# Mutating an antibody Fv against a DUF732 protein

The target is a DUF732 domain-containing protein from the cyanobacterial order Synechococcales, and the sequence used may be a single domain of it. The site is mostly helical, with adjoining loops, and mixes nonpolar side chains with charged and polar ones.

Target sequence: MRSLRLGLAVVLGLATAFSGSSAIAASALLESVKQNPQVAKSLCAEFRKLNSQGVRSSSPQAIAMVARRQGISPSDAEIVITYVVGLHCPDVR

Starting Fv: VH: QVQLKQSGPGLVAPSQSLSITCTVSGFSLTDHDISWVRQPPGKGLEWLGVIYSKGNTNYNSALKSRLTISKDNSKSQVFLKMNSLQSEDTARYYCASQKVGSFGMDYWGQGTSVTVSA VL: DVLMTQSPLSLPVSLGDQASISCRSSQSLGPSAIFMNLEWYLQKPGQSPKLLIYKVSNRHSGVPNRFSGSGSGTDFTLKISRVEAEDLGVYYCFQEYLDEETFGGGTKLEIK

A model of the two together, with the target as the first chain:
Amino acid sequence: MRSLRLGLAVVLGLATAFSGSSAIAASALLESVKQNPQVAKSLCAEFRKLNSQGVRSSSPQAIAMVARRQGISPSDAEIVITYVVGLHCPDVR
Amino acid sequence: QVQLKQSGPGLVAPSQSLSITCTVSGFSLTDHDISWVRQPPGKGLEWLGVIYSKGNTNYNSALKSRLTISKDNSKSQVFLKMNSLQSEDTARYYCASQKVGSFGMDYWGQGTSVTVSA
Amino acid sequence: DVLMTQSPLSLPVSLGDQASISCRSSQSLGPSAIFMNLEWYLQKPGQSPKLLIYKVSNRHSGVPNRFSGSGSGTDFTLKISRVEAEDLGVYYCFQEYLDEETFGGGTKLEIK
């Protein structure tokens, strides 16, 4: 009984080591967009400029650029782009 | 423990191609973007391009027709190829990493000098 | 295309002085810092560049608090409150705007 407790503590310690903070950054960006329409309008203007250069907001290139610039994952960048475009700038391609 | 090590030719004849390998350790190429930057002797830094963690690329528009950036995630290697070299391509060439979900090129290789001369 | 113009090109100082380095973009980098990524790098003699500041004003890990970044729109500033010998070298601003990534021309911080 007592010799097995050490192994369980090691396993539990490893399980807690993988907590990431990426979701916190994406949530903060989404919340900022929800609380301040000027943030959404600024993002829409950037997407329209990308469109004028032949880059779609849904493209892998646009997703990677937003992810890198905002310090978030590509998956979270796609969520932010979809939210902003769908709600604030449906003319963006 | 993060390192970026570069290898490539030091001297290249005009009109030939440059190939540089950046070998990374201490992180995965699936979690980082790798940028290439050059610096001509006595001059400033010039951004060349990036390969993103997912494998898509973006290039300096003035150099785009001559550049190819690629990688092999399993070998932890990123490759820069530049065609049609001229004397103005003489520079120190750097690779630098940025972690996905973070900001800035926080780790840089030592750079490798490339001289283009007849 | 976005051009990044730094001034001065050379900044001679005495140790302990305050230093101020300017970076100006040819286009506004946006009304919101959320979409804007303006960085500062230091290249010491014989070394690779090092990241100092990201997102205009955030110090990278291990960067002393005597370094501060500020600015918006087209005008950005890096300040060093008290210059130390290890601060000497060439400072570059770097921006990511749309699909353009651009370094400024550099500012050399040197002993007068």

Residues are numbered sequentially along each chain, not by an antibody convention. All structures and outcomes here come from computation rather than experiment.

In the starting model, target Arg68 forms salt bridges with VH Asp33 and VL Glu96 and hydrogen bonds with VH Ser35 and VH Gln98. VL Ile34, Phe35 and Leu98 supply nonpolar contacts with the helices. Each mutant is compared with the reference, the best design so far, which is initially the starting Fv.

## Serine in place of VL Tyr97

Serine in place of VL Tyr97, in CDR-L3, leaves predicted binding about the same, and the reference stands. The tyrosine rests against target Glu46. Serine gives up that contact and makes a backbone hydrogen bond to target Arg69, while VL Leu98 loses its own, so the bond effectively shifts by one residue.

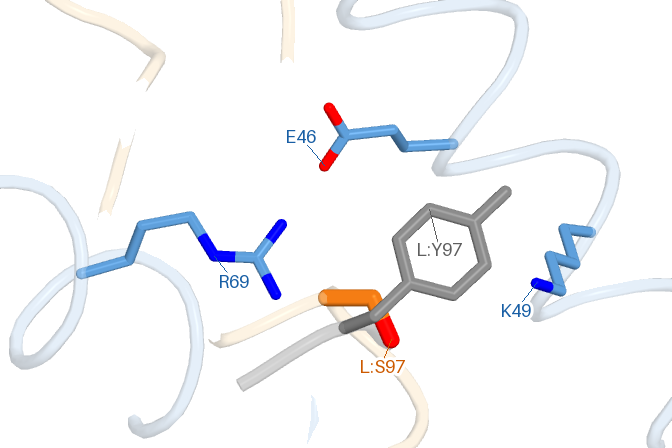
Serine (orange) in place of VL Tyr97 (gray), with target Glu46, Lys49 and Arg69 in blue. The close-ups each come from a single predicted structure, whose polar contacts are dashed; the discussion ignores those that don't recur across predictions.

## Histidine in place of VH Gly101 and glutamate in place of VH Met105

With histidine in place of VH Gly101 and glutamate in place of VH Met105, the Fv is expected to be a weaker binder, and neither mutation is kept. Both original CDR-H3 residues only graze the target, glycine at Gly71 and Ile72 and methionine at Arg68. The mutant cannot be placed reliably on the target, and the effects of added bulk and added charge cannot be separated.

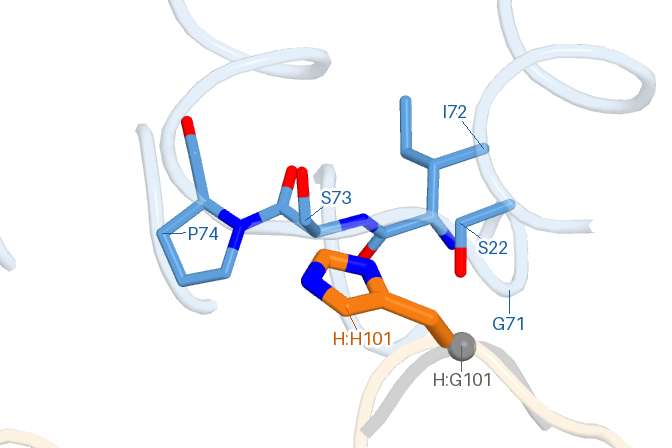
Histidine in place of VH Gly101, overlaid on the reference pose near target Gly71, Ile72 and Ser73.

## Glutamate in place of VH Phe103

The mutant with glutamate in place of VH Phe103 is predicted to bind more weakly and is set aside. This CDR-H3 ring lies against target Gln70 and Gly71. No dependable pose emerges with glutamate, but a flexible, charged side chain is probably a poor substitute for a flat ring on this surface.

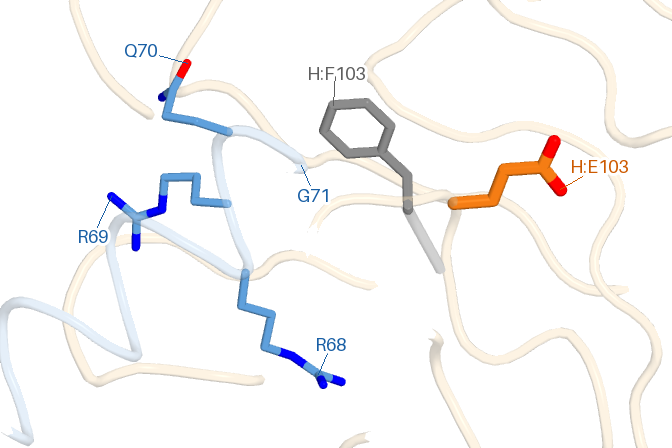
Glutamate in place of VH Phe103, overlaid on the reference pose beside target Arg68, Arg69, Gln70 and Gly71.

## Tyrosine in place of VL Phe35

A weaker binder is expected from tyrosine in place of VL Phe35, in CDR-L1, so phenylalanine stays. Its ring contacts target Leu43, Glu46 and Val66. The mutant's placement is uncertain, although the added hydroxyl may be too large or too polar for this largely hydrophobic patch.

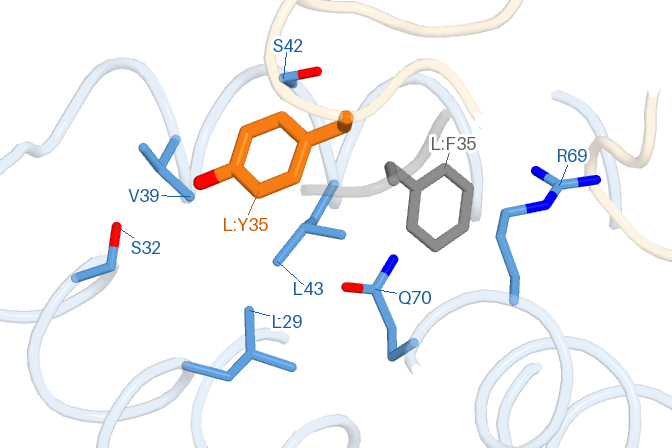
Tyrosine in place of VL Phe35, superimposed on the reference pose near target Val39, Leu43 and Arg69.

## Glutamine in place of VH Ser35

Glutamine in place of VH Ser35, in CDR-H1, gives an Fv predicted to bind more weakly, and it is not retained. Serine hydrogen bonds to target Arg68, whereas the glutamine mutant has no well-defined pose. An amide can also accept hydrogen bonds, so the difficulty may be fitting a longer side chain among the other residues around the arginine.

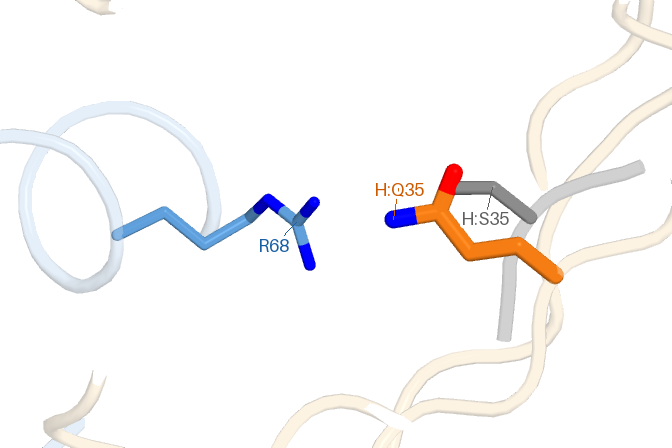
Glutamine in place of VH Ser35, with target Arg68.

## Phenylalanine in place of VL Ser32

With phenylalanine in place of VL Ser32, the Fv is predicted to bind more tightly and becomes the reference. The CDR-L1 serine only brushes target Val39 and Ser42. Phenylalanine settles against target Gln38 and Val39, although VL Pro31 loses its contact with target Ser42. Covering more of the helix plausibly helps in this design, but that need not mean a ring is required.

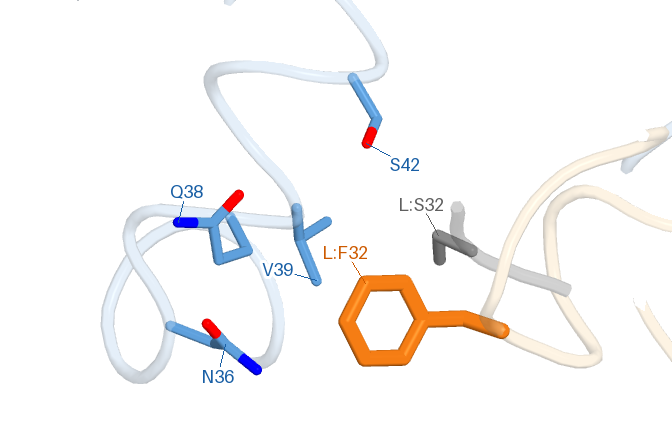
Phenylalanine in place of VL Ser32, with target Asn36, Gln38, Val39 and Ser42.

## Leucine in place of VH Gly101

The mutant carrying leucine in place of VH Gly101 is expected to be a much weaker binder and is dropped. Glycine makes only marginal contact with target Gly71 and Ile72, and leucine yields no trustworthy pose. CDR-H3 may need glycine's small size or backbone freedom here, neither of which shows up as a contact.

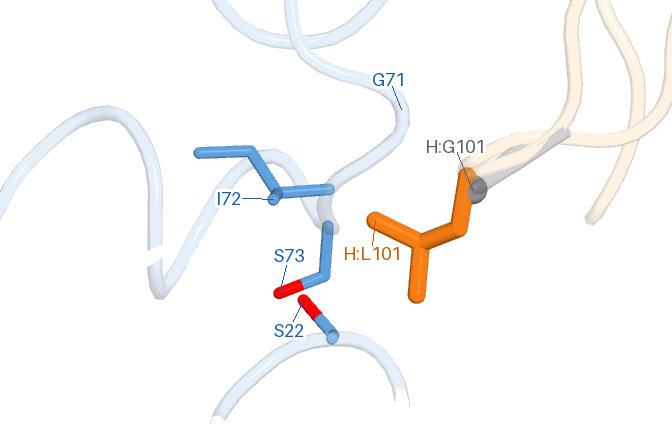
Leucine in place of VH Gly101, overlaid on the reference pose near target Ser22, Gly71, Ile72 and Ser73.

## Lysine in place of VH Tyr52

With lysine in place of VH Tyr52, in CDR-H2, the Fv is predicted to bind far more weakly, and the reference is unchanged. Tyrosine covers target Ala64, while the mutant cannot be positioned with confidence. Losing the ring and bringing a positive charge near target Arg68 could both contribute.

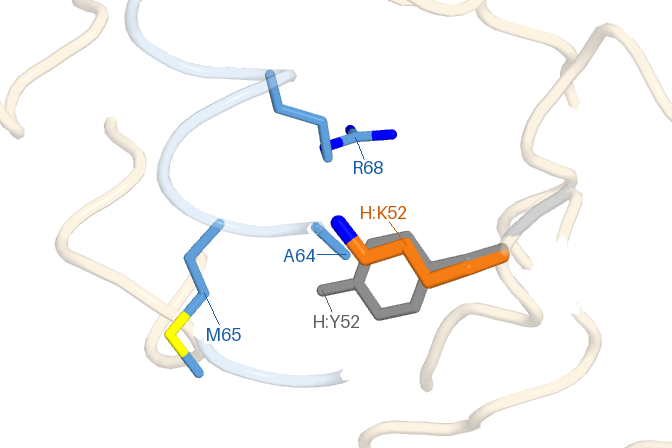
Lysine in place of VH Tyr52, superimposed on the reference pose with target Ala64, Met65 and Arg68.

## Leucine in place of VL Phe32

Predicted binding hardly changes with leucine in place of VL Phe32, so the reference keeps phenylalanine. The ring's packing against target Gln38 and Val39 gives way to glancing contacts with target Val39 and Leu43. Close aromatic packing therefore seems dispensable here.

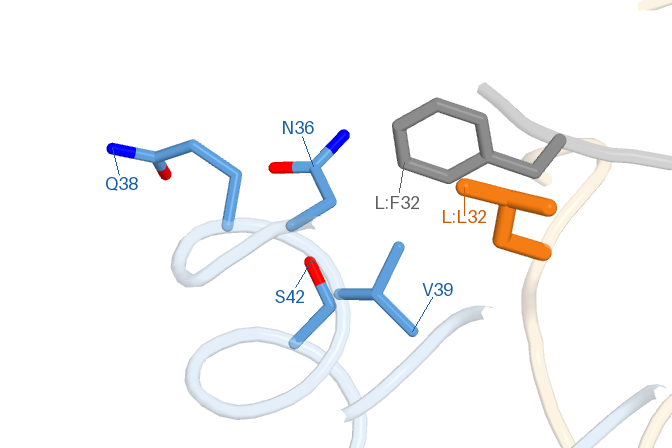
Leucine in place of VL Phe32, with target Asn36, Gln38, Val39 and Ser42.

## Phenylalanine in place of VH Tyr52

The mutant with phenylalanine in place of VH Tyr52 is expected to bind about as well as the reference and is not adopted. Either ring covers target Ala64, though the mutant loses the contacts of VH Lys54 with target Pro74 and VL Phe32 with target Gln38. Taken with the lysine result, this suggests that the ring matters more than its hydroxyl.

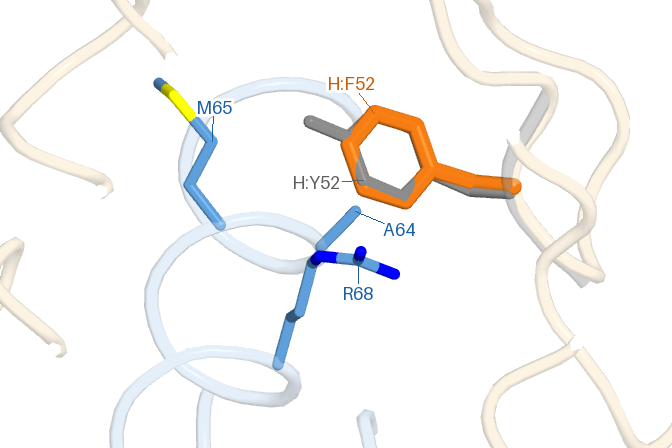
Phenylalanine in place of VH Tyr52, with target Ala64, Met65 and Arg68.

## Histidine in place of VH Phe103 and leucine in place of VL Phe35

Histidine in place of VH Phe103, together with leucine in place of VL Phe35, is expected to give a stronger binder, and both enter the reference. Histidine preserves the ring contact with target Gln70 and Gly71. In the preceding reference, VL Phe35 touches target Leu43 and Glu46 and makes a backbone hydrogen bond to target Arg69. Leucine keeps that bond, adds one to target Glu46, and nestles among target Glu46, Phe47, Leu50, Met65 and Val66.

Elsewhere, VH Gln98 gains a hydrogen bond to the backbone of target Arg68, and VL Phe32 gains a backbone hydrogen bond to target Ser42. The smaller, branched leucine may fit the helices better, but neither mutation is tested alone, so the gain belongs to the pair.

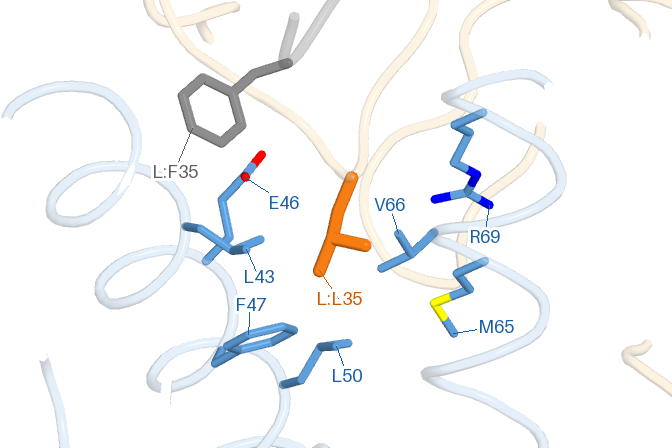
Leucine in place of VL Phe35, with the earlier Fv overlaid on the new pose near target Glu46, Phe47, Leu50, Met65 and Val66.

## Tyrosine in place of VH Gly101 and valine in place of VL Leu98

A much weaker binder is expected when tyrosine in place of VH Gly101 accompanies valine in place of VL Leu98, and both are discarded. Tyrosine reaches target Ile72 and Ser73, in the loop that glycine only skims, but VH His103 loses contact with target Gly71. Valine retains leucine's contacts with target Lys49, Leu50 and Arg69 but not Glu46. Either mutation could be responsible, although the earlier leucine mutant at VH 101 makes bulk there a reasonable suspect.

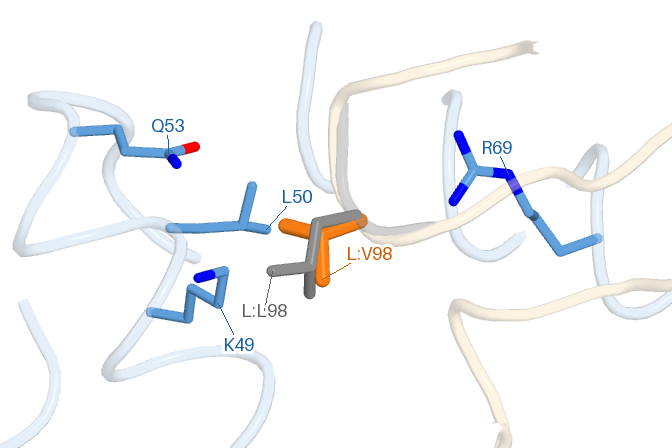
Valine in place of VL Leu98, with the earlier Fv overlaid on the new pose near target Lys49, Leu50, Gln53 and Arg69.

## Arginine in place of VL Tyr97

With arginine in place of VL Tyr97, the Fv is predicted to bind far more tightly, and this mutant becomes the reference. The local contacts do not explain the result: tyrosine hydrogen bonds to target Lys49, whereas arginine puts a like charge beside it.

The wider interface also shifts. VH Tyr52 now meets target Arg68, VH Val100 meets target Pro74, and VH Thr57 makes a backbone hydrogen bond to target Gln61. Meanwhile, VL Phe32 loses its bond to target Ser42, and VL Ile34 loses contacts with target Leu43 and Glu46. The benefit may come indirectly, from a closer seating of VH.

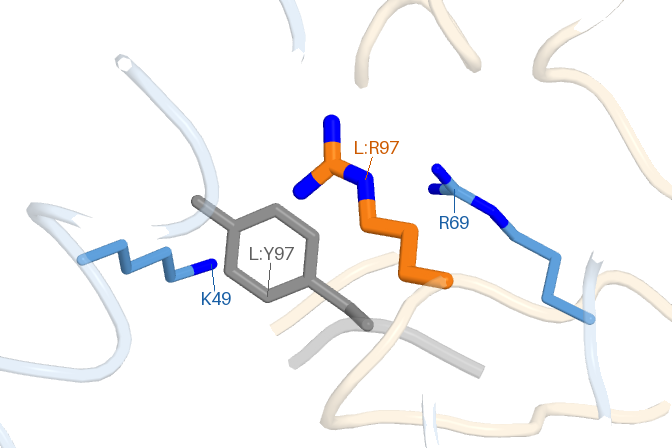
Arginine in place of VL Tyr97, with target Lys49 and Arg69.

## Asparagine in place of VH Thr57

Asparagine in place of VH Thr57, in CDR-H2, makes little difference to predicted binding, and threonine remains. Both residues form a backbone hydrogen bond to target Gln61, which may be why the side chain matters little. Next door, VH Asn56 trades packing against target Pro60 for a hydrogen bond to target Gln61.

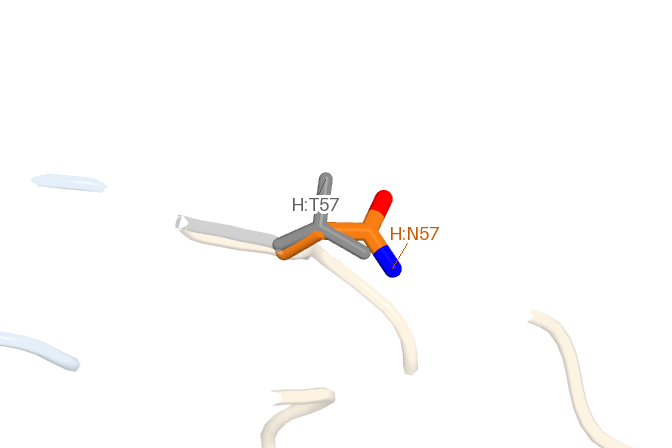
Asparagine in place of VH Thr57, with no target residue near enough to be shown.

## Arginine in place of VL Phe32

The mutant with arginine in place of VL Phe32 is predicted to bind much more weakly and is rejected. In the reference, the ring lies along target Gln38, Val39 and Ser42. With arginine no reliable pose is found, perhaps because these uncharged residues offer little compensation for partly burying a charge.

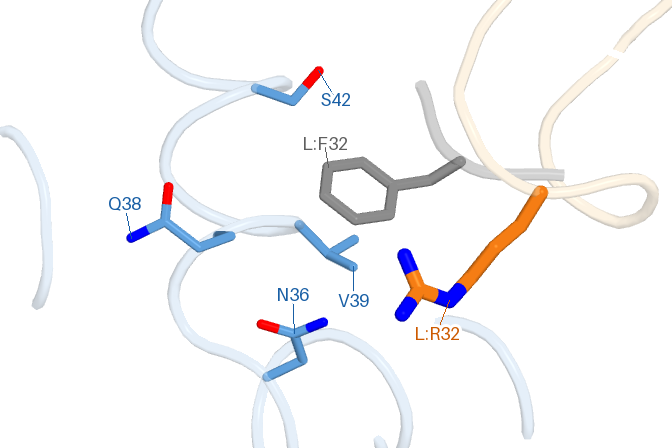
Arginine in place of VL Phe32, overlaid on the reference pose beside target Asn36, Gln38, Val39 and Ser42.

## Serine in place of VL Phe32

Serine in place of VL Phe32 restores the starting residue and leaves predicted binding about the same, so the reference stands. Serine lacks the ring's packing and only grazes target Ser32, Asn36 and Val39. However, VL Pro31 picks up target Gln38 and Ser42, and VL Ile34 picks up target Val39, while VL Leu35 loses its backbone bond to target Arg69. Neighbors apparently cover the vacated surface, which suggests how a mutation that helps one design can become dispensable in a later one.

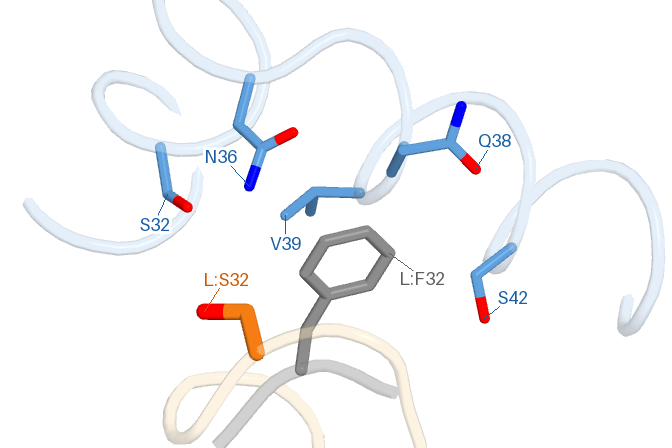
Serine in place of VL Phe32, with target Ser32, Asn36, Gln38, Val39 and Ser42.

## The resulting Fv and what the target favors

The best design carries histidine in place of VH Phe103, phenylalanine in place of VL Ser32, leucine in place of VL Phe35 and arginine in place of VL Tyr97. It is expected to be a much stronger binder than the starting Fv, and its interface is modelled with confidence.

Final Fv: VH: QVQLKQSGPGLVAPSQSLSITCTVSGFSLTDHDISWVRQPPGKGLEWLGVIYSKGNTNYNSALKSRLTISKDNSKSQVFLKMNSLQSEDTARYYCASQKVGSHGMDYWGQGTSVTVSA VL: DVLMTQSPLSLPVSLGDQASISCRSSQSLGPFAILMNLEWYLQKPGQSPKLLIYKVSNRHSGVPNRFSGSGSGTDFTLKISRVEAEDLGVYYCFQERLDEETFGGGTKLEIK

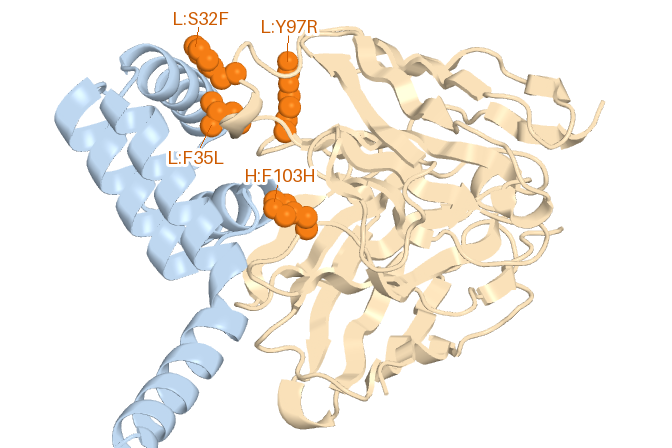
The final complex, with the target in pale blue, the Fv in pale orange and the side chains that differ from the start as orange spheres.

The predictions favor an acidic and polar enclosure for target Arg68, with salt bridges from VH Asp33, VL Glu96 and VL Glu101 and hydrogen bonds from VH Ser35 and VH Gln98. Aliphatic side chains cover the helices: VL Ile34 lies on target Ala28 and Leu29, VL Leu35 now on target Val39 and Leu43, and VL Leu98 on target Phe47, Met65 and Val66. VL Asp99 pairs with target Lys49.

The models also favor an aromatic ring at VH 52, glycine at VH 101, and histidine at VH 103 combined with leucine at VL 35. Arginine is preferred at VL 97, although its own contacts do not show why. VL 32 accepts uncharged residues of several sizes, depending on the rest of the design, and VH 57 accepts threonine or asparagine. The predictions argue against bulk at VH 101, glutamine at VH 35, tyrosine at VL 35, and the charges introduced by lysine at VH 52, glutamate at VH 103 or arginine at VL 32.